Designing a minibinder against RhoL

The starting design is a 66-residue minibinder whose two helices lie against RhoL, an arthropod Ras-like GTP-binding protein.

Target sequence: MVKDKVEITNKLPLKITAVGDGMVGKTCLLITYTTQRFPTEYVPTVFDNYATSMTVDGQEYDTTLWDTAGQEDYERLRPLTYPNTDCFLLCFSVGTRASYDNIYSKWYPELKQFCPNVPIIIVATKIDLRETNEDALMPADGKKMKKKIKAFKYMECSALKVEGLSEIFTEAVRACIKHPRKKHRGCPII

Starting binder sequence: MMTEEEYRRFVREDTIEHEQELKALTERYRETGDEEEREEIIEFIRLQDAKFDQRLEDQYRENQAQ

Predicted complex (target, then binder):
Amino acid sequence: MVKDKVEITNKLPLKITAVGDGMVGKTCLLITYTTQRFPTEYVPTVFDNYATSMTVDGQEYDTTLWDTAGQEDYERLRPLTYPNTDCFLLCFSVGTRASYDNIYSKWYPELKQFCPNVPIIIVATKIDLRETNEDALMPADGKKMKKKIKAFKYMECSALKVEGLSEIFTEAVRACIKHPRKKHRGCPII
Amino acid sequence: MMTEEEYRRFVREDTIEHEQELKALTERYRETGDEEEREEIIEFIRLQDAKFDQRLEDQYRENQAQ
């Protein structure tokens, strides 16, 4: 019985879901990763779901990338998009302390409530802002939050500079593999 | 009866189609100002999730039974 449920789950594409406050750059992160170019034109308010194959550690994995941009203020909608997530990218902007604080006060509790066994990678976005903003959050802040919520990893990126993106998705796949879901649809509404 | 490769393709394609349908429903939810329509969309999402789960379970059991 349990083995059968794990077997079904292992045949699903790995679902990687980006979450976090609005305007932290979740959509730009996903677009820049998938195209390898920072978008210089109008960016839609939502990223279309993206299906791709990723090669990690010599193995090929079917993955889907899910953006939650535009859903941040819709409490009843957000949890309905979490089912089958294998790893969350929980994003904050280093230029916006509120987005960092909300990791602990808003996002982590919600993810634990609906998806208690799904690994979380904390992603600091927009690290290019450190060049011009002395109040920008620093790596030590992210490492502190990683410890506080027991995240799988803390990682940093700049979509503007196209830096750190591939590494984040490689680690997301590794997190999915190391913490496989025990049931198909491992995040039912409780 | 499906081969292993056919089964994997079915699961992948059905999952992608389901996720595309969910995305369209979430966009409609955001676009409408009608609270009754929002409630209907939430219920439809829950129904589609349950149907998706059932399709995968049924196909898995069928493949095991040969």
């Amino acid at each position: 019985m349990v083995k059968d449920k794990v077997e079904i789950t292992n045949k699903l594409p790995l679902k990687i879901t980006a979450v976090g406050d609005g305007m932290v750059g979740k959509t730009c992160l996903l677009i820049t990763y998938t195209t390898q170019r920072f978008p210089t034109e109008y960016v839609p308010t939502v990223f279309d779901n993206y299906a791709t194959s990723m090669t990690v550690d010599g193995q090929e994995y079917d993955t889907t990338l899910w953006d939650t941009a535009g859903q941040e203020d819709y409490e009843r909608l957000r949890p309905l998009t979490y089912p089958n997530t294998d790893c969350f990218l929980l994003c904050f902007s280093v230029g916006t302390r509120a987005s960092y604080d909300n990791i602990y006060s808003k996002w982590y509790p919600e993810l634990k409530q609906f998806c208690p066994n799904v690994p979380i990678i904390i992603v600091a976005t927009k690290i290019d802002l450190r060049e011009t903003n002395e109040d920008a959050l620093m790596p030590a802040d992210g490492k502190k939050m990683k410890k506080k919520i027991k995240a799988f990893k803390y990682m940093e990126c700049s979509a503007l500079k196209v830096e750190g993106l591939s590494e984040i998705f490689t680690e997301a796949v590794r997190a999915c593999i190391k913490h496989p879901r025990k049931k198909h649809r491992g995040c039912p509404i409780i | 009866m499906m081969t292993e490769e056919e089964y994997r393709r079915f699961v992948r394609e059905d999952t992608i189609e389901h996720e595309q349908e969910l995305k369209a429903l979430t966009e409609r939810y955001r676009e409408t100002g009608d609270e009754e329509e929002r409630e209907e969309i939430i219920e439809f999402i829950r129904l589609q999730d349950a149907k998706f789960d059932q399709r995968l379970e049924d196909q898995y059991r069928e493949n095991q039974a040969q």

Binder helix 1 makes most of the contacts, running from target L12 and P13, across the strand residues T64 and W66, to Y74 and L77. Helix 2 rests on target R76 and L80. None of these binders has been made or tested, so every structure and binding effect is a prediction. All edits are to the binder.

Engineered into the starting design, D53->Q in helix 2 is predicted to tighten binding greatly. The aspartate only grazes target R185, and the glutamine finds no steady partner, although binder L56 and E57 now pack on target I8. Removing a negative charge may let this end of the helix settle differently, but the contacts do not explain so large a gain. The edit is kept.

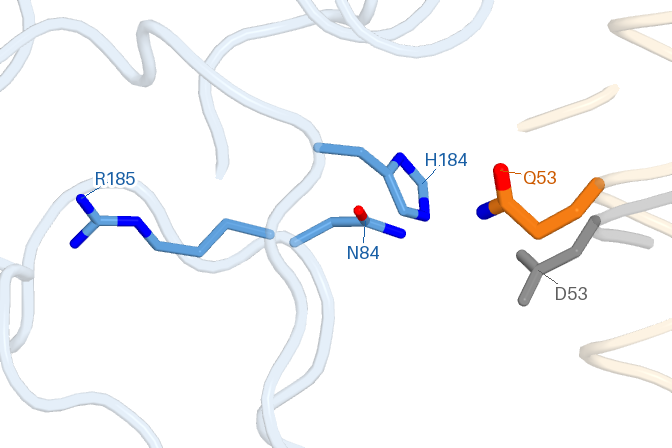
D53->Q near target N84, H184 and R185, with the old side chain in gray, the new one in orange and target residues in blue. Only one of the repeated predictions is pictured each time, with dashes for its possible hydrogen bonds; the text counts only contacts that most of the models share.

The next candidate pairs E4->K with E19->S, both in helix 1, and the predicted effect on binding, judged against the best design so far, is an improvement. The charge reversal trades a salt bridge with target K11 for one with target E60. Binder E19 lies on target T64 and W66, whereas the smaller serine packs on target D48 and N49 and hydrogen-bonds to the N49 backbone. The pose shifts, and binder R8 also reaches target E60. Positive charge plausibly suits that acidic patch, though this comparison cannot divide the credit. Both edits carry forward.

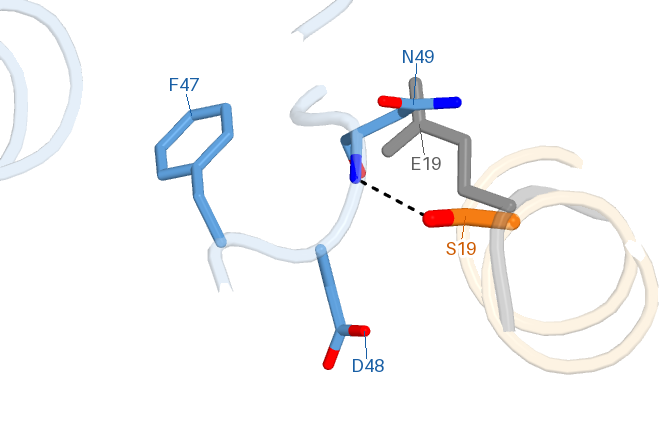
E19->S beside target F47, D48 and N49, with the old binder laid onto the new pose.

For F10->W and D14->E in helix 1, together with F52->Y in helix 2, the computed effect on binding is favorable. Positions 10 and 14 have no steady target contact before or after. The tyrosine packs on target W66 as the phenylalanine does, and binder V11 loses touch with target P13. Nothing in these contacts accounts for the gain. All three edits are kept.

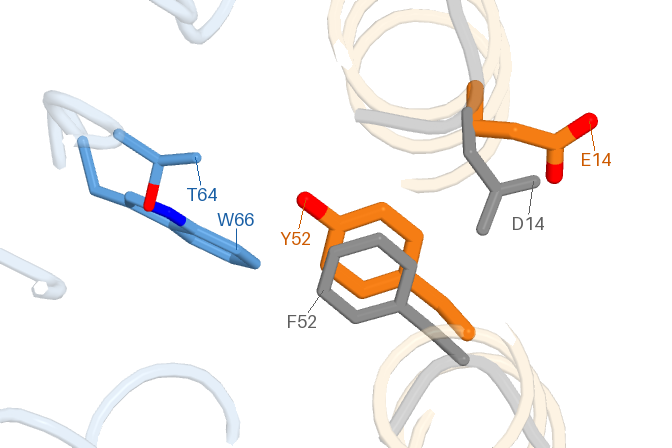
F52->Y and D14->E, shown with target T64 and W66.

Introduced together, R12->L and T26->Y in helix 1 and Y60->W in helix 2 leave predicted binding about the same. The new leucine packs on target Y50 and A51, and the new tyrosine on target Q71 and L77, all of which the old side chains only brush. The tryptophan adds target N10 to the existing packing on K11 and L12. More contact does not necessarily make a better design, and these edits are dropped.

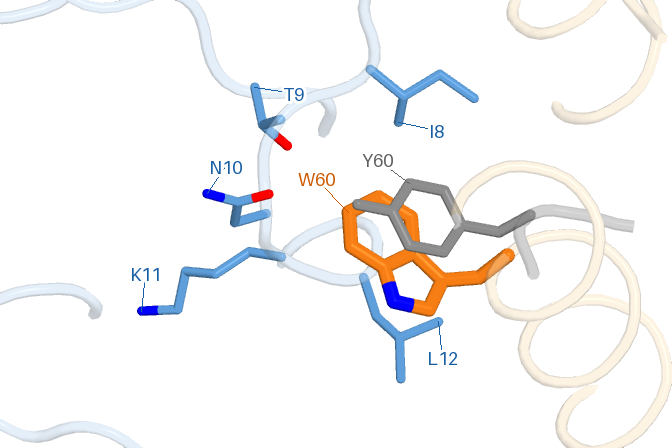
Y60->W beside the target loop from I8 to L12.

The modelled effect of R38->Y, E39->D and I42->A, all in helix 2, is a large reduction in binding. The tyrosine packs on target R76 and hydrogen-bonds to its backbone, where the arginine merely skims Y74. The aspartate retains the salt bridge to target R76. Alanine, however, gives up the isoleucine's packing on target R76 and L80, and binder R46 also leaves L80. Poorer coverage of that leucine is a plausible cause, though no edit is isolated. The candidate is discarded.

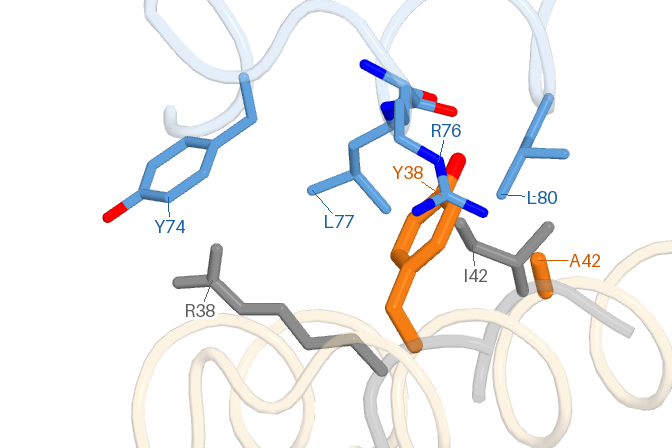
I42->A and R38->Y facing target Y74, R76, L77 and L80.

For I42->Q with Y60->F, both in helix 2, the expected effect on binding is favorable. Glutamine is polar but long enough to keep the packing on target R76 and L80. Phenylalanine retains target K11 and L12 and adds N10. Elsewhere, binder K4 forms a salt bridge with target D62, and binder L22 packs on target T81. Target R76 loses its salt bridge with binder E39 but is also relieved of the like charge of binder R46. Any of these changes could contribute, and both edits join the best design so far.

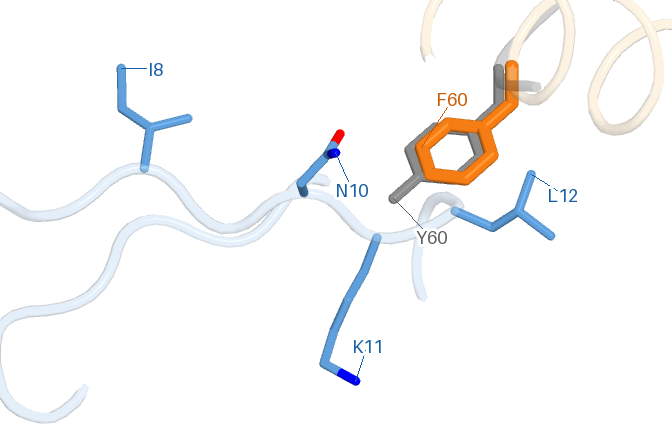
Y60->F beside target I8, N10, K11 and L12.

Engineered into the best design so far, Y29->N in helix 1 is predicted to loosen binding sharply. The tyrosine spans target Y74 and L77, while asparagine reaches only L77, and binder L22 loses target T81. New contacts from binder K23 and R30 do not compensate. This lone edit suggests that the patch needs a broad, largely nonpolar side chain, so the tyrosine stays.

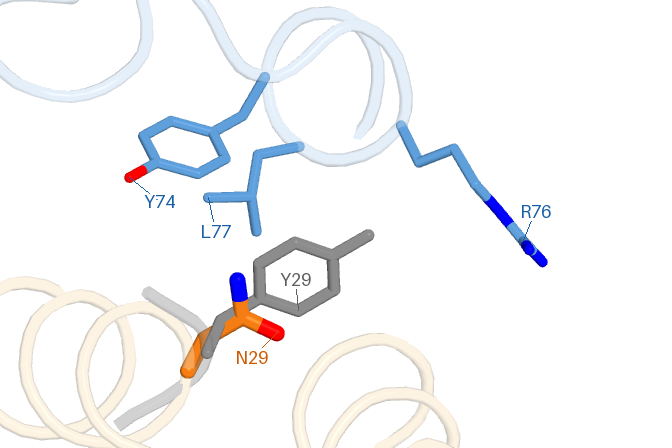
Y29->N opposite target Y74, R76 and L77.

The predicted effect of K4->E with S19->E, which restores two starting residues in helix 1, is a large drop in binding. Position 4 gives up its salt bridge with target D62 and packs on target I8 instead. Position 19 leaves target D48 and N49 for Y50 and W66, and binder K23 loses its hydrogen bond to the target F47 backbone. Both edits put negative charge near acidic parts of the target, which may explain the loss. Neither is kept.

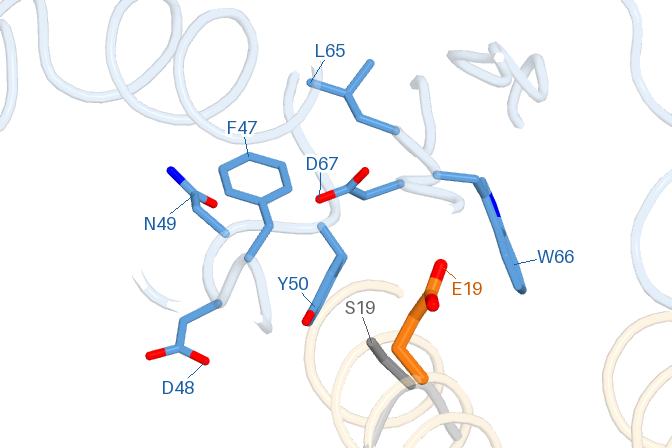
S19->E among target F47 to Y50 and L65 to D67.

For R8->Y and I16->L in helix 1, with E57->D in helix 2, the modelled effect on binding is unfavorable. The arginine forms salt bridges with target E60 and D62, whereas tyrosine just packs on target S53. Leucine gains a firmer contact with target D48, and the shorter aspartate nearly loses target L12. The missing positive charge is a reasonable suspect, but the other edits may share the cost. All are dropped.

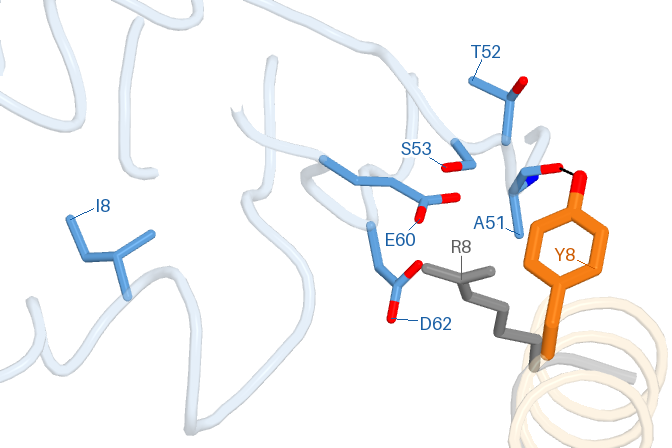
R8->Y near target S53, E60 and D62.

Made together, T26->Q and R30->D in helix 1 and Y52->L in helix 2 are expected to weaken binding greatly. Beforehand, the threonine lightly touches target G70, Q71 and L77, the arginine packs on target Y74, and the tyrosine on target W66. Afterward the binder cannot be placed reliably, so there are no new contacts to interpret. Disturbing the packing on both aromatic target residues may be too much. The candidate is set aside.

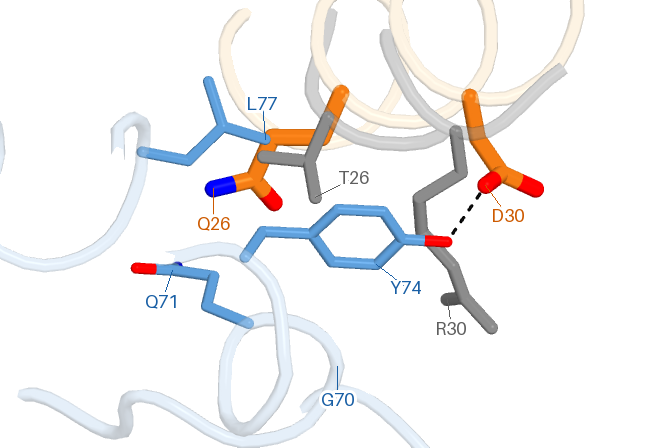
T26->Q and R30->D, shown with target G70, Q71, Y74 and L77.

Judged against the best design so far, the computed effect of R8->N in helix 1 with R38->Q in helix 2 is a reduction in binding. Asparagine, short and neutral, only grazes target S53 and D62 and cannot replace the salt bridges. Position 38 loses just a faint contact with target Y74, so position 8 seems the likelier cause. Neither edit carries forward.

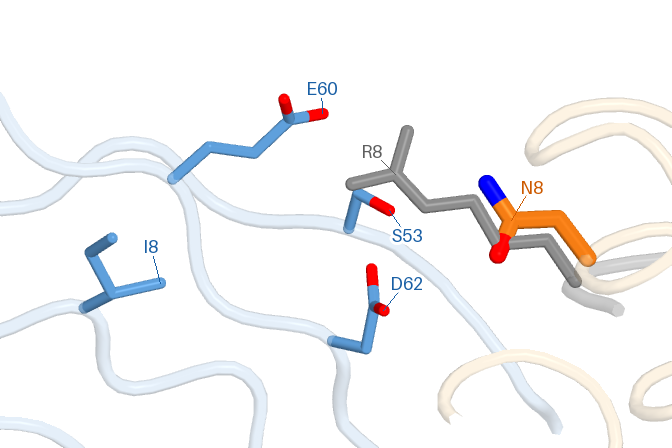
R8->N near target I8, S53, E60 and D62.

For R8->L in helix 1, with R46->E and Q53->L in helix 2, the predicted effect on binding is strongly unfavorable. Leucine at position 8 still packs on target D62 but offers it no charge. Position 46 leaves target L80 and only brushes target I189, while position 53 keeps its packing on target N84. Binder L22 and K23 also lose contacts. Packing alone seems a poor substitute for the arginine's salt bridges, though the other edits may deepen the loss. The candidate is discarded.

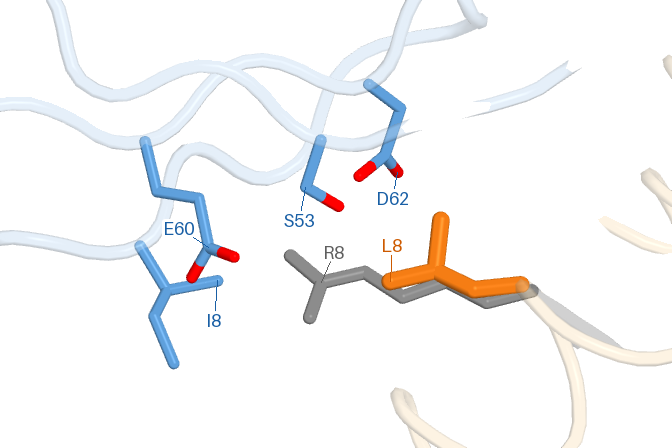
R8->L near target I8, S53, E60 and D62.

Engineered alone into the best design so far, R38->Q is predicted to preserve binding. This helix 2 position goes from skimming target Y74 to having no steady contact, so little is at stake. The result points to R8->N as the costly edit in the earlier pair. With nothing gained, R38 stays.

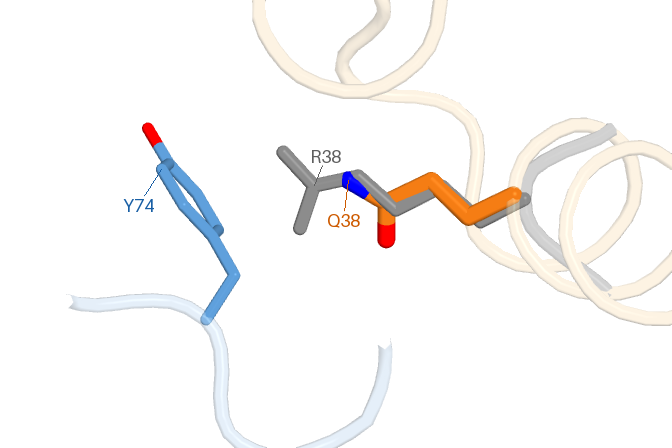
R38->Q near target Y74.

The expected effect of E35->Y, Q42->Y and L56->F, all in helix 2, is a reduction in binding. Position 35 loses a slight contact with target R76, position 42 still packs on target R76 and L80, and position 56 moves from grazing target L12 to packing on P13. Binder K4 switches from target D62 to E60, R8 stops packing on D62, and L22 loses target T81. The added bulk may unsettle the fit, but the edited sites show no clear cause. The edits are dropped.

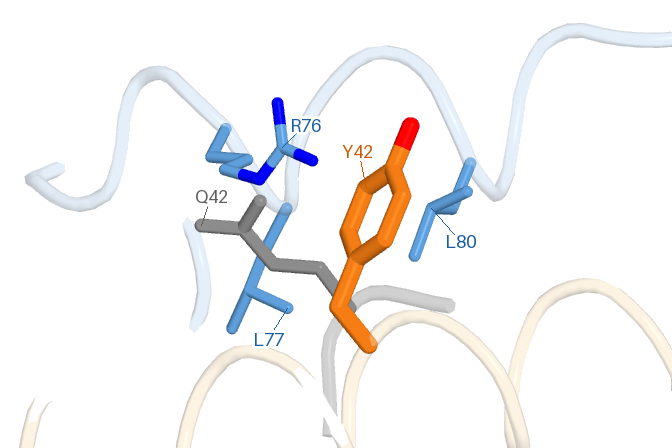
Q42->Y against target R76, L77 and L80.

For S19->E alone, in helix 1, the modelled effect on binding is unfavorable. The glutamate again packs on target Y50 and W66, abandoning the serine's hydrogen bond to the N49 backbone. Binder T15 loses target N49, and binder K23 loses target V46 and F47. A small, neutral side chain probably lets the helix sit closer to this acidic loop. The loss is smaller than with K4->E included, suggesting that the lysine matters too. Serine stays.

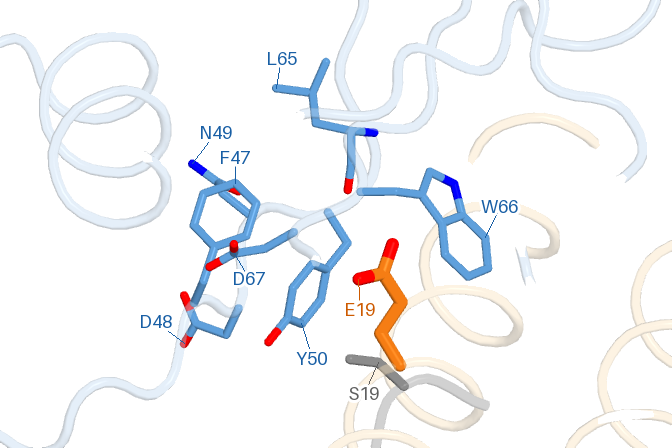
S19->E among target F47 to Y50 and L65 to D67.

Introduced into the best design so far, E57->H in helix 2 leaves predicted binding essentially unchanged. The glutamate packs on target L12, while histidine hardly reaches it. That contact appears to contribute little, and the edit is not kept.

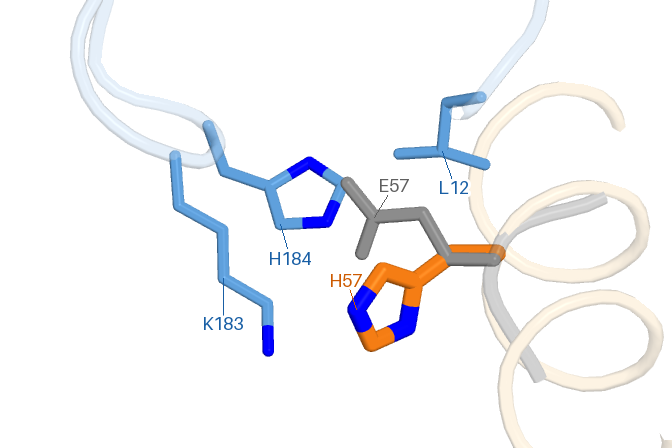
E57->H near target L12, K183 and H184.

The best design overall carries E4->K, F10->W, D14->E, E19->S, I42->Q, F52->Y, D53->Q and Y60->F. It is predicted to bind far better than the starting design, with a confidently modelled interface.

Final binder sequence: MMTKEEYRRWVREETIEHSQELKALTERYRETGDEEEREEIQEFIRLQDAKYQQRLEDQFRENQAQ

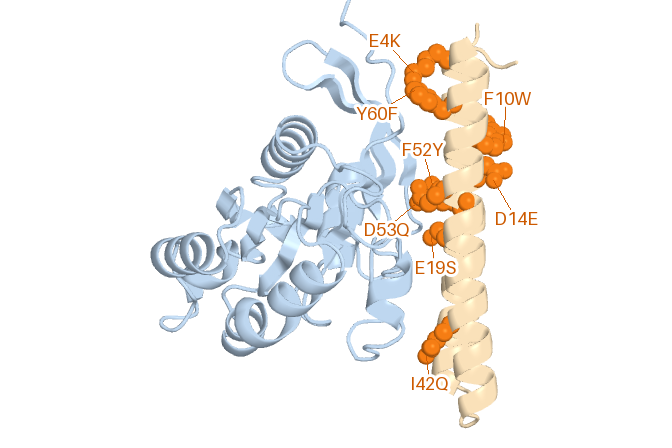
The whole final complex, with the target in pale blue, the binder in pale orange and side chains that differ from the start as orange spheres.

For this target, the predictions favor a binder whose helix 1 offers positive charge to target E60 and D62, through R8 and probably K4. They favor a small polar residue at position 19 against target D48 and N49, with binder K23 holding the same loop, and a broad ring at position 29 over target Y74 and L77. On helix 2 they favor glutamine over aspartate at position 53, near target N84. With less certainty, since these edits come in groups, they favor a medium-length side chain at position 42 on target R76 and L80, and aromatic residues at 52 on target W66 and at 60 on target N10 to L12. Positions 38 and 57 tolerate some change.

The predictions argue against removing the charge at position 8, placing glutamate at 19 and probably at 4, or shrinking the ring at 29. Extra bulk that merely adds contacts brings no dependable gain.